The target is an acetyltransferase (GNAT) domain-containing protein from Bacillaceae: MSSWEKDGFTLSTEKEYLDSNVIHHFLSVESYWAKGISREKVKKSIEKSSICFGMYEGNPAKGEAKQIGFVRAVTDFVRFAWIMDVFVLPEYRGRGLSKWMMETMIGDSELKEVRKMMLCTYDAHGLYEQYGFQTLDDPEIFMERKV

The starting binder is a nanobody (VHH) of 126 residues: EVQLVESGGGLVQAGGSLRLFCAASGFTLEDDIAAWLRQAPGKRREWVADIISFGYTFYADSVKDRFTISRDNAKNTVSLQMNSLKPEDTAIYFCARAEGVDEFLPPNSDDQYDYWGQGTQVTVSS

A model of the two together, with the target as the first chain:
């Protein structure tokens, strides 16, 4: 479990601090990629993610904190990491907080050793390019199975 | 057998109102995403509105504040109330269903939906 502080905000990898109501509401109601997701699926995705980062206004270890951002990764911490559900609540955007969250995640002592990080986005390519993400050089080597 | 059947289309004068209905059989709409899309002559089909589990609703900018999507769980139907209709609202309107969002597909694209109705024509005269 790791924690970082900046300008009255806290990032933490402690899953027990996560506010499932904030995460569920944003994903189910606000996001384009997870509209309608159930609370049970959100809970399971958090439990099965190898690492989650919660961003808070205040300090959750001190008992008063409002969750304002989130990111999770599915990874073996060695070869591959899938980055998912990245958000900062709208009223907290434009303040450098997404940048701080991404820099902190990429620099994490275990994640920084992973050979490849991947994510999907339809509208935030410019944000992620700042951290070395790019569109795939060789997309035909990736295959999908739809059920 | 899973089916979606639209009704309520027709001819209406600009500024008028119309209500579309979509009846589902073979599955329960309450737990799914139910959507209305439309295809105007010579254009791509476009997303208009949807309603998700928990009853939240979403609208395309072009119809916001004029159209209202609603769901009747007892009748397993979804409806689209269309007010202040404009000639540019003329289109075939389709009811569609998805179990959930596939984040690997473009948002609100046709590929999100696994069941479709046959469509109902709405014509708005000037």
């Amino acid at each position: 479990m790791s924690s970082w502080e900046k300008d009255g905000f806290t990032l933490s990898t402690e899953k027990e601090y996560l506010d499932s109501n904030v995460i569920h509401h944003f994903l189910s109601v606000e996001s384009y990629w997870a509209k309608g997701i159930s609370r049970e699926k959100v809970k399971k995705s958090i439990e099965k993610s190898s690492i989650c980062f919660g961003m808070y206004e205040g300090n959750p270890a001190k008992g008063e904190a409002k969750q304002i951002g989130f990111v999770r990764a599915v990874t073996d911490f060695v070869r591959f990491a899938w980055i998912m559900d990245v958000f900062v609540l709208p009223e907290y955007r434009g303040r450098g907080l997404s940048k701080w969250m991404m820099e902190t995640m990429i620099g994490d002592s275990e994640l920084k050793e992973v050979r490849k990080m991947m994510l999907c986005t339809y509208d935030a390519h410019g944000l992620y390019e700042q951290y070395g993400f790019q569109t795939l050089d060789d997309p035909e080597i990736f295959m999908e199975r739809k059920v | 057998e899973v089916q979606l059947v639209e009704s309520g289309g027709g001819l209406v004068q600009a500024g008028g109102s119309l209500r579309l209905f979509c009846a589902a059989s073979g599955f329960t709409l309450e737990d799914d995403i139910a959507a209305w899309l439309r295809q105007a002559p010579g254009k791509r089909r476009e997303w208009v509105a949807d309603i998700i589990s928990f009853g939240y609703t979403f609208y395309a900018d072009s119809v916001k504040d004029r159209f209202t999507i609603s769901r009747d769980n007892a009748k397993n139907t979804v409806s689209l109330q269309m007010n202040s209709l404009k000639p540019e609202d003329t289109a075939i309107y389709f009811c569609a269903r998805a179990e959930g969002v596939d984040e690997f597909l473009p948002p609100n694209s046709d590929d999100q939906y696994d069941y479709w109705g046959q469509g109902t024509q709405v014509t708005v005269s000037s």

The target site centres on a loop running from Tyr32 to Ile37. Around it lie helical residues including His24, Val29 and Lys41, the strand residues Trp82 and Met84, and the loop residues Cys120 and Tyr122. The binder approaches with its CDR2 and CDR3 loops. Numbering is sequential along each chain and follows no antibody scheme.

All structures and binding outcomes here are computed, not measured. Each mutant is made from, and compared with, the best design so far, called the template.

## Proline at 103

Proline in place of Glu103, in CDR3, is predicted to weaken binding. The glutamate rests against target Trp33, whereas the mutant cannot be placed reliably. Proline may remove useful packing or restrict the loop's backbone.

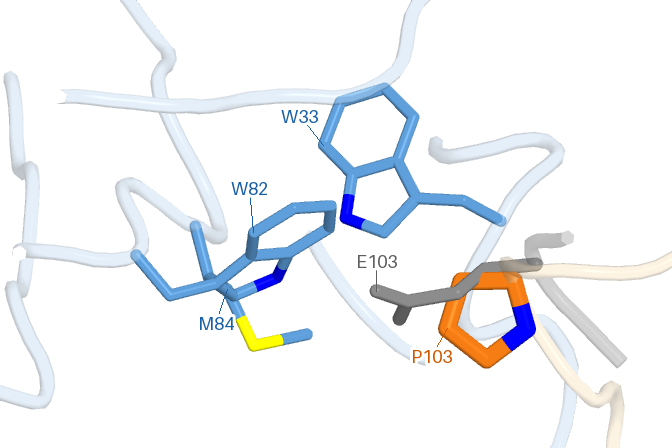
Proline (orange) in place of Glu103 (gray), with target Trp33, Trp82 and Met84 (blue). In every panel, a dashed line is a polar contact in that particular model; the text follows the consensus of the predictions, so the two can differ.

## Tyrosine at 105

Calculations indicate that tyrosine in place of Leu105, in CDR3, strongly disfavors complex formation. The leucine's backbone hydrogen-bonds to target Tyr122. Tyrosine has the same backbone groups, so its bulk may be responsible, but the mutant's position is too uncertain to tell.

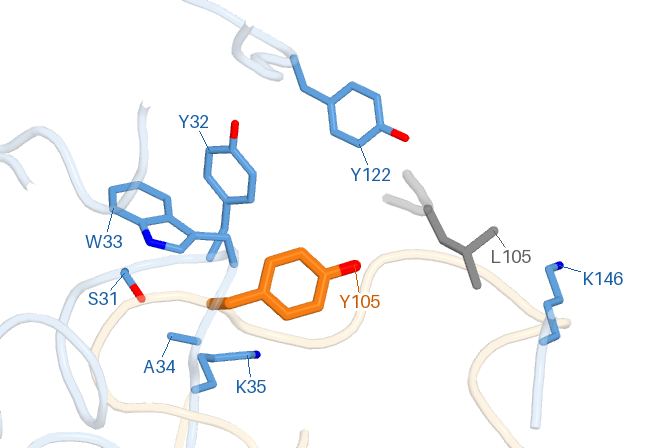
Tyrosine in place of Leu105, overlaid on the template's pose, with target Ser31 to Lys35, Tyr122 and Lys146.

## Tyrosine at 104

With tyrosine in place of Phe104, predicted binding comes out weaker than for the template. This CDR3 ring lies against target Trp82 and Cys120, and no dependable arrangement emerges for the mutant. The added hydroxyl probably suits these largely nonpolar neighbors poorly.

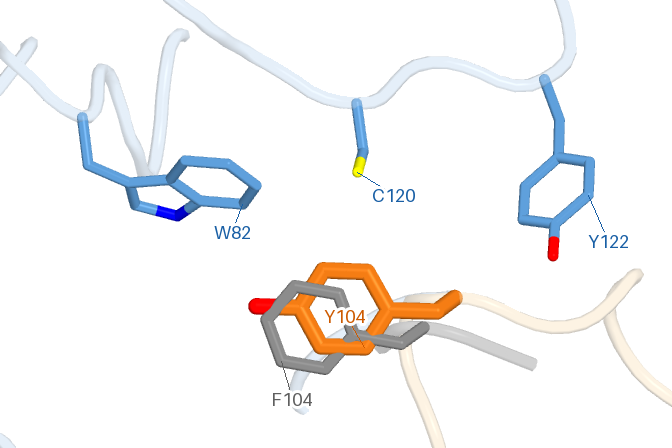
Tyrosine in place of Phe104, with target Trp82, Cys120 and Tyr122.

## Phenylalanine at 103

Per the model, phenylalanine in place of Glu103 probably impairs recognition severely. No trustworthy contact replaces the glutamate's packing against target Trp33. Since proline also fares poorly, the position may prefer a flexible, polar side chain.

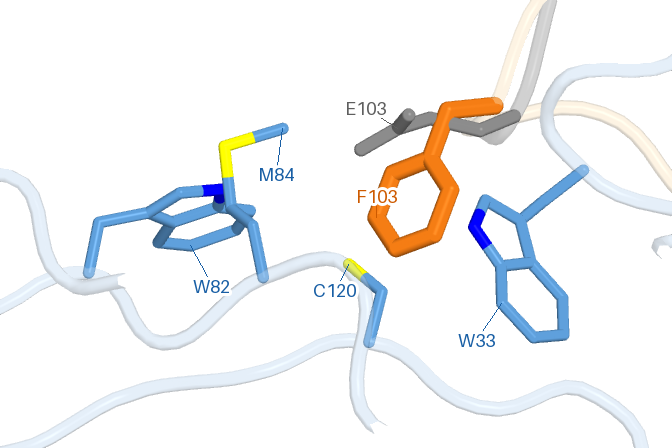
Phenylalanine in place of Glu103, with target Trp33, Trp82, Met84 and Cys120.

## Isoleucine at 106

Introducing isoleucine in place of Pro106 greatly decreases predicted affinity. The proline sits against target Tyr122, while the mutant's binding geometry is unresolved. Isoleucine is also nonpolar, which suggests that CDR3 depends on proline's shape or rigidity.

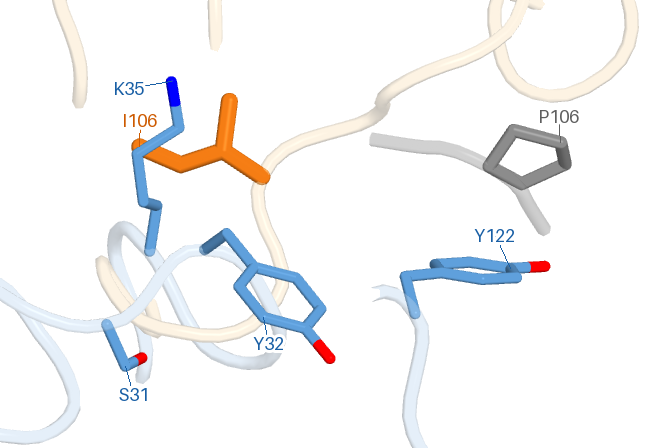
Isoleucine in place of Pro106, overlaid on the template's pose, with target Ser31, Tyr32, Lys35 and Tyr122.

## Aspartate at 54

Aspartate in place of Phe54, in CDR2, is predicted to strengthen binding. The phenylalanine leans on target His24, while aspartate only grazes His24 and Ser28. Reduced contact does not explain the gain, though a small, charged group may suit this polar edge better. This mutant becomes the template.

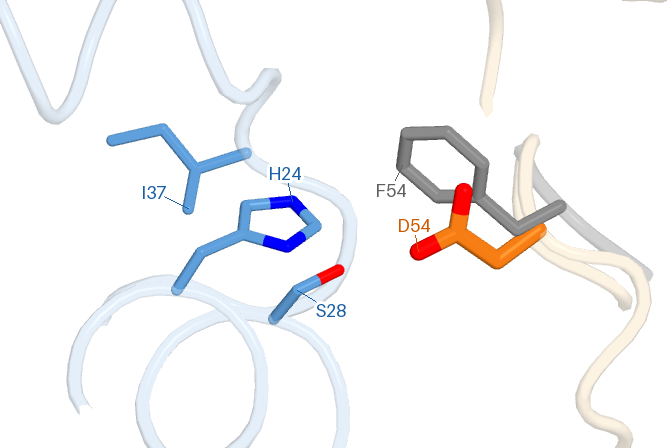
Aspartate in place of Phe54, with target His24, Ser28 and Ile37.

## Glutamine at 50

Calculations indicate that glutamine in place of Asp50, in CDR2, strongly disfavors the complex. The aspartate forms a salt bridge with target Lys35, and the mutant has no convincing docked position. Glutamine is longer and neutral, so the lost charge pairing is the likely cause.

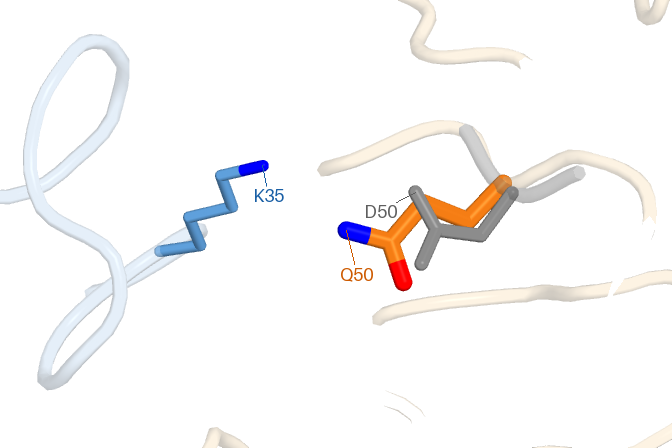
Glutamine in place of Asp50, with target Lys35.

## Aspartate at 101

With aspartate in place of Val101, in CDR3, computed binding comes out far weaker. Valine nestles against target Trp33 and Lys35; the mutant's contacts are uncertain. Stripping water from a short, charged side chain may cost more than the nearby lysine can repay.

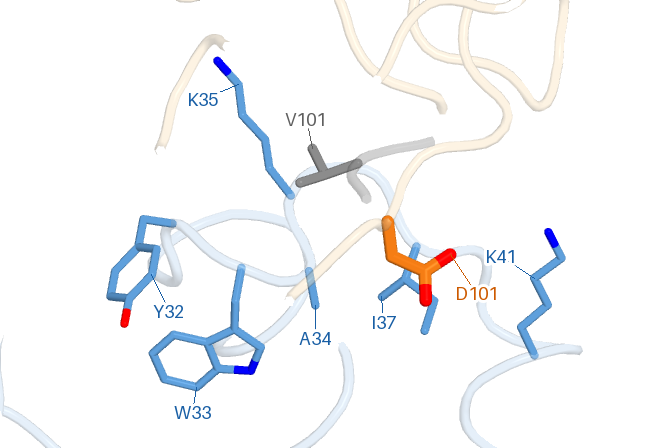
Aspartate in place of Val101, with target Tyr32 to Lys35, Ile37 and Lys41.

## Tyrosine at 52

Per the model, tyrosine in place of Ile52, in CDR2, probably impairs recognition greatly. Isoleucine fits against target Lys35 and Gly36, whereas the mutant finds no well-defined fit. So close to the target's backbone, there may be no room for an aromatic ring.

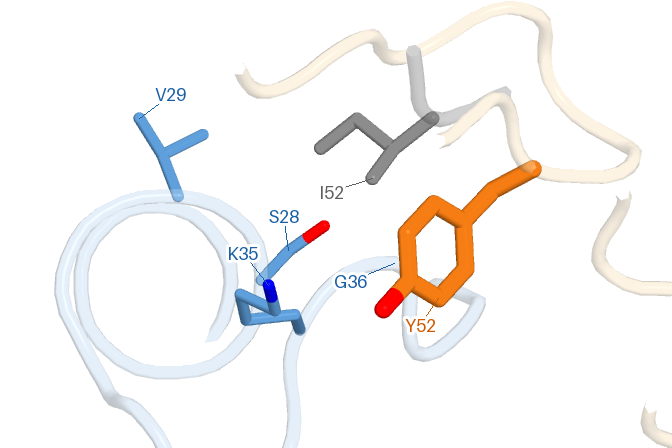
Tyrosine in place of Ile52, with target Ser28, Val29, Lys35 and Gly36.

## Histidine at 58

Introducing histidine in place of Phe58, in CDR2, increases predicted affinity. Phenylalanine contacts target Val29 and Lys35. Histidine keeps the Lys35 packing and hydrogen-bonds to the backbone of Val29, a bond that phenylalanine's ring cannot make and a plausible source of the gain.

Elsewhere, binder Ile52 now reaches target Val29, and binder Asn108 hydrogen-bonds to target Lys35. The change joins Asp54 in the template.

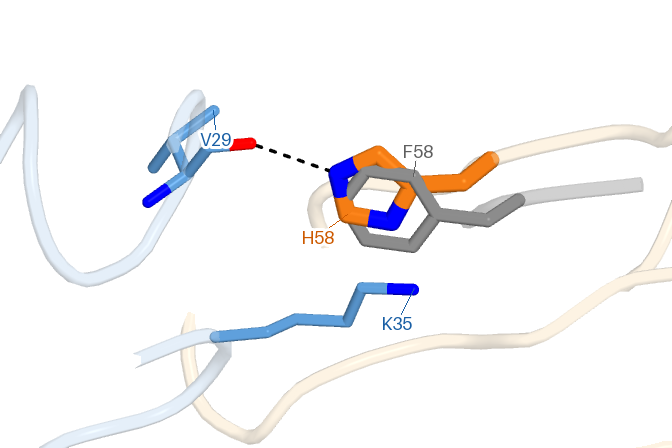
Histidine in place of Phe58, with target Val29 and Lys35.

## Tyrosine at 100

Tyrosine in place of Gly100, in CDR3, is expected to strengthen binding. Glycine makes no lasting contact, while tyrosine covers target Gly36, Ile37 and Lys41.

Binder Ile33, in CDR1, now meets target Gly36, binder Glu99 forms a salt bridge with target Lys41, and the backbones of binder Val101 and target Lys35 hydrogen-bond, although binder Asn108 loses its bond to that lysine. The ring appears to fill unused space and settle its neighbors. It is carried forward in the template.

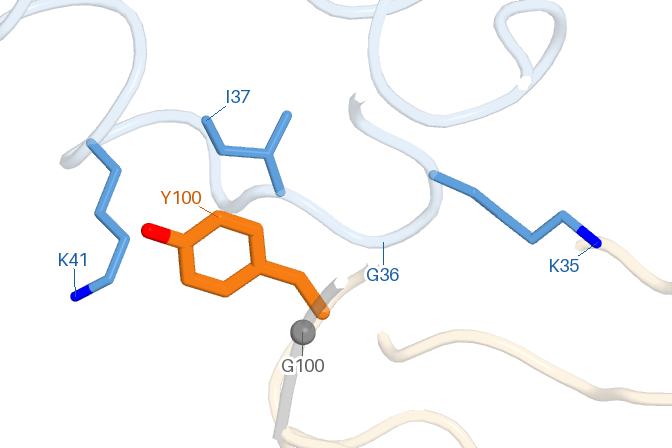
Tyrosine in place of Gly100, with target Lys35, Gly36, Ile37 and Lys41.

## Proline at 101

Calculations indicate that proline in place of Val101 disfavors complex formation. Proline retains packing with target Trp33 and Lys35 and adds Ala34, but the backbone bond to Lys35 disappears, consistent with proline's lack of an amide hydrogen.

Binder Ile33 and Tyr100 both lose target Gly36, and Tyr100 also loses Ile37. These losses apparently outweigh the restored bond from binder Asn108 to target Lys35.

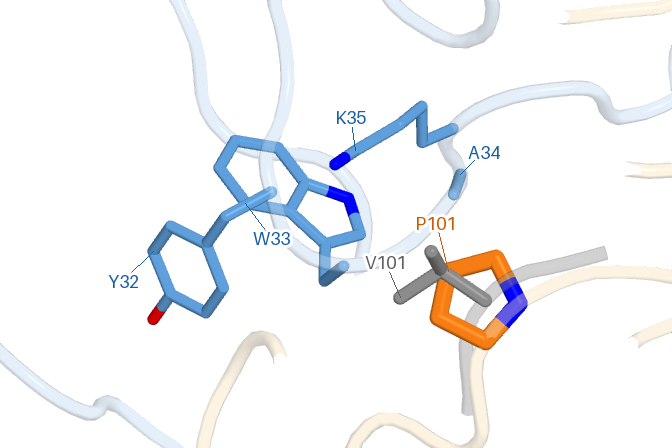
Proline in place of Val101, with target Tyr32, Trp33, Ala34 and Lys35.

## Arginine at 102

With arginine in place of Asp102, in CDR3, modelled binding comes out far weaker than for the template. Both residues merely brush target Trp33, and arginine also skims target Val147. These contacts do not explain the loss; the reversed charge may disturb the loop.

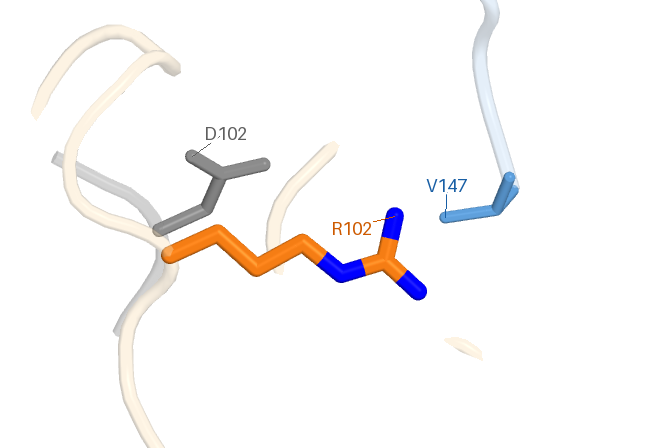
Arginine in place of Asp102, with target Val147.

## Glutamate at 101

Per the model, glutamate in place of Val101 probably impairs recognition. It preserves valine's packing and backbone bond and adds target Ala34. Binder Leu105 and Asn108 regain hydrogen bonds to target Tyr122 and Lys35, respectively, while binder Ile33 loses target Gly36.

Added contacts thus need not improve a design. As with aspartate, the cost may lie in placing a charge beside target Trp33.

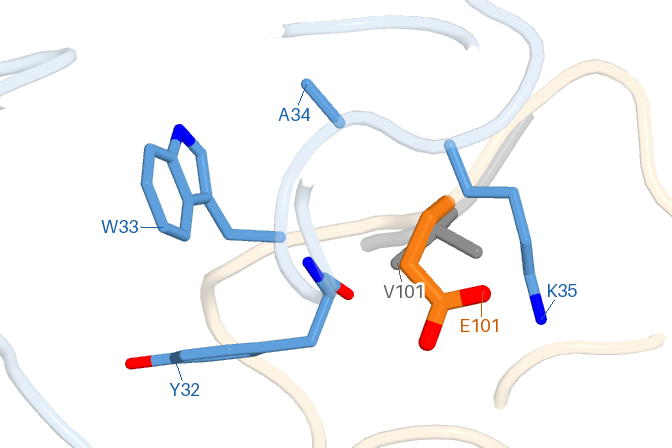
Glutamate in place of Val101, with target Tyr32, Trp33, Ala34 and Lys35.

## Phenylalanine at 107

Introducing phenylalanine in place of Pro107 sharply decreases predicted affinity. Either residue lies against target Tyr32 and Tyr122, so the contacts offer no explanation. Proline may help hold CDR3 in a suitable shape.

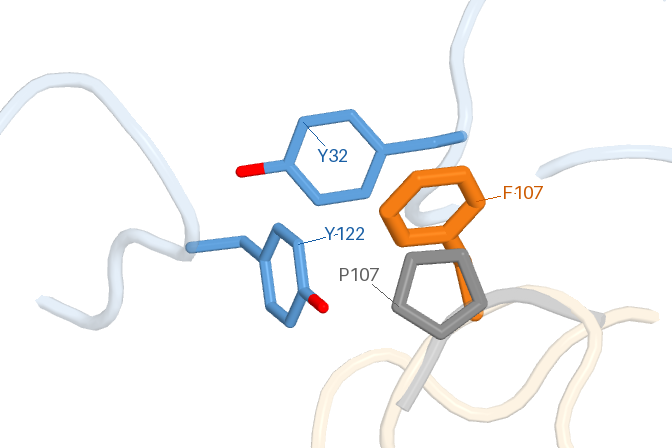
Phenylalanine in place of Pro107, with target Tyr32 and Tyr122.

## Valine at 108

Valine in place of Asn108, in CDR3, is predicted to weaken binding greatly. Asparagine has only marginal contact with target Lys35 in this template, and valine has no persistent partner. So small a difference leaves the result unexplained, although branched valine may fit the loop's conformation poorly.

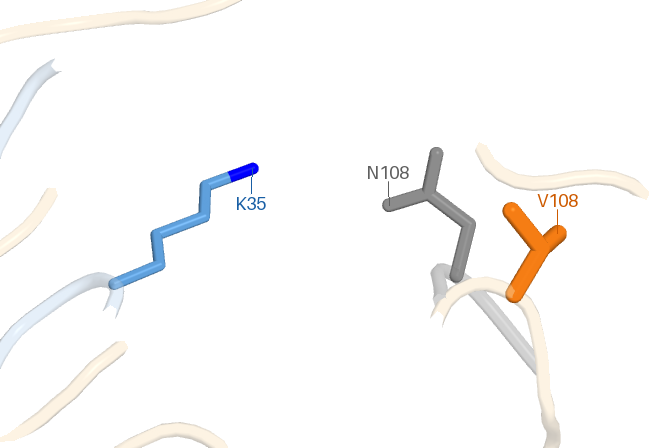
Valine in place of Asn108, with target Lys35.

## The resulting design

The best design of the series carries Asp54, His58 and Tyr100, and is predicted to bind far better than the start, with a confidently modelled interface.

Its sequence is: EVQLVESGGGLVQAGGSLRLFCAASGFTLEDDIAAWLRQAPGKRREWVADIISDGYTHYADSVKDRFTISRDNAKNTVSLQMNSLKPEDTAIYFCARAEYVDEFLPPNSDDQYDYWGQGTQVTVSS

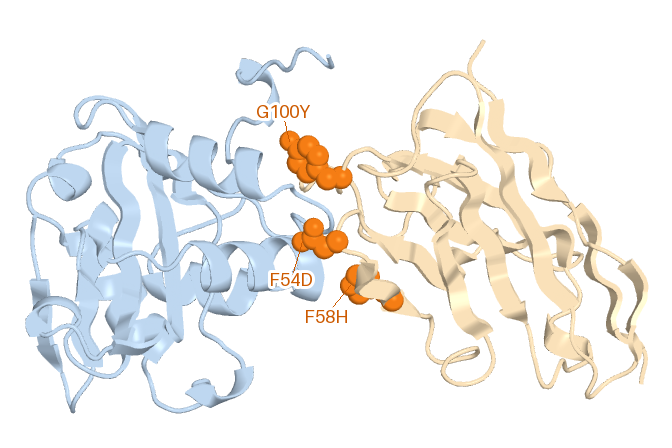
The final complex, with the target pale blue, the binder pale orange and the side chains that differ from the start as orange spheres.

The predictions favor a binder that surrounds target Lys35 and its loop. The binder supplies a negative charge at 50, an aliphatic side chain at 52, a hydrogen-bonding ring at 58 that reaches target Val29, and a small nonpolar residue with a free backbone amide at 101. Binder Tyr100 and Glu99 extend the interface to target Lys41, binder Ile33 meets target Gly36, and binder Tyr56 covers target His25 and Val29. At binder position 54, aspartate is preferred to phenylalanine.

Against the target's aromatic residues, the predictions favor keeping binder Glu103, Phe104, Pro106 and Pro107. They disfavor neutralizing binder Asp50, putting an acid or proline at 101, putting proline at 103, adding a hydroxyl at 104, and introducing aromatic rings at 52, 103, 105 or 107. They also favor retaining binder Asp102, Leu105 and Asn108, even though these make little direct contact in the final complex.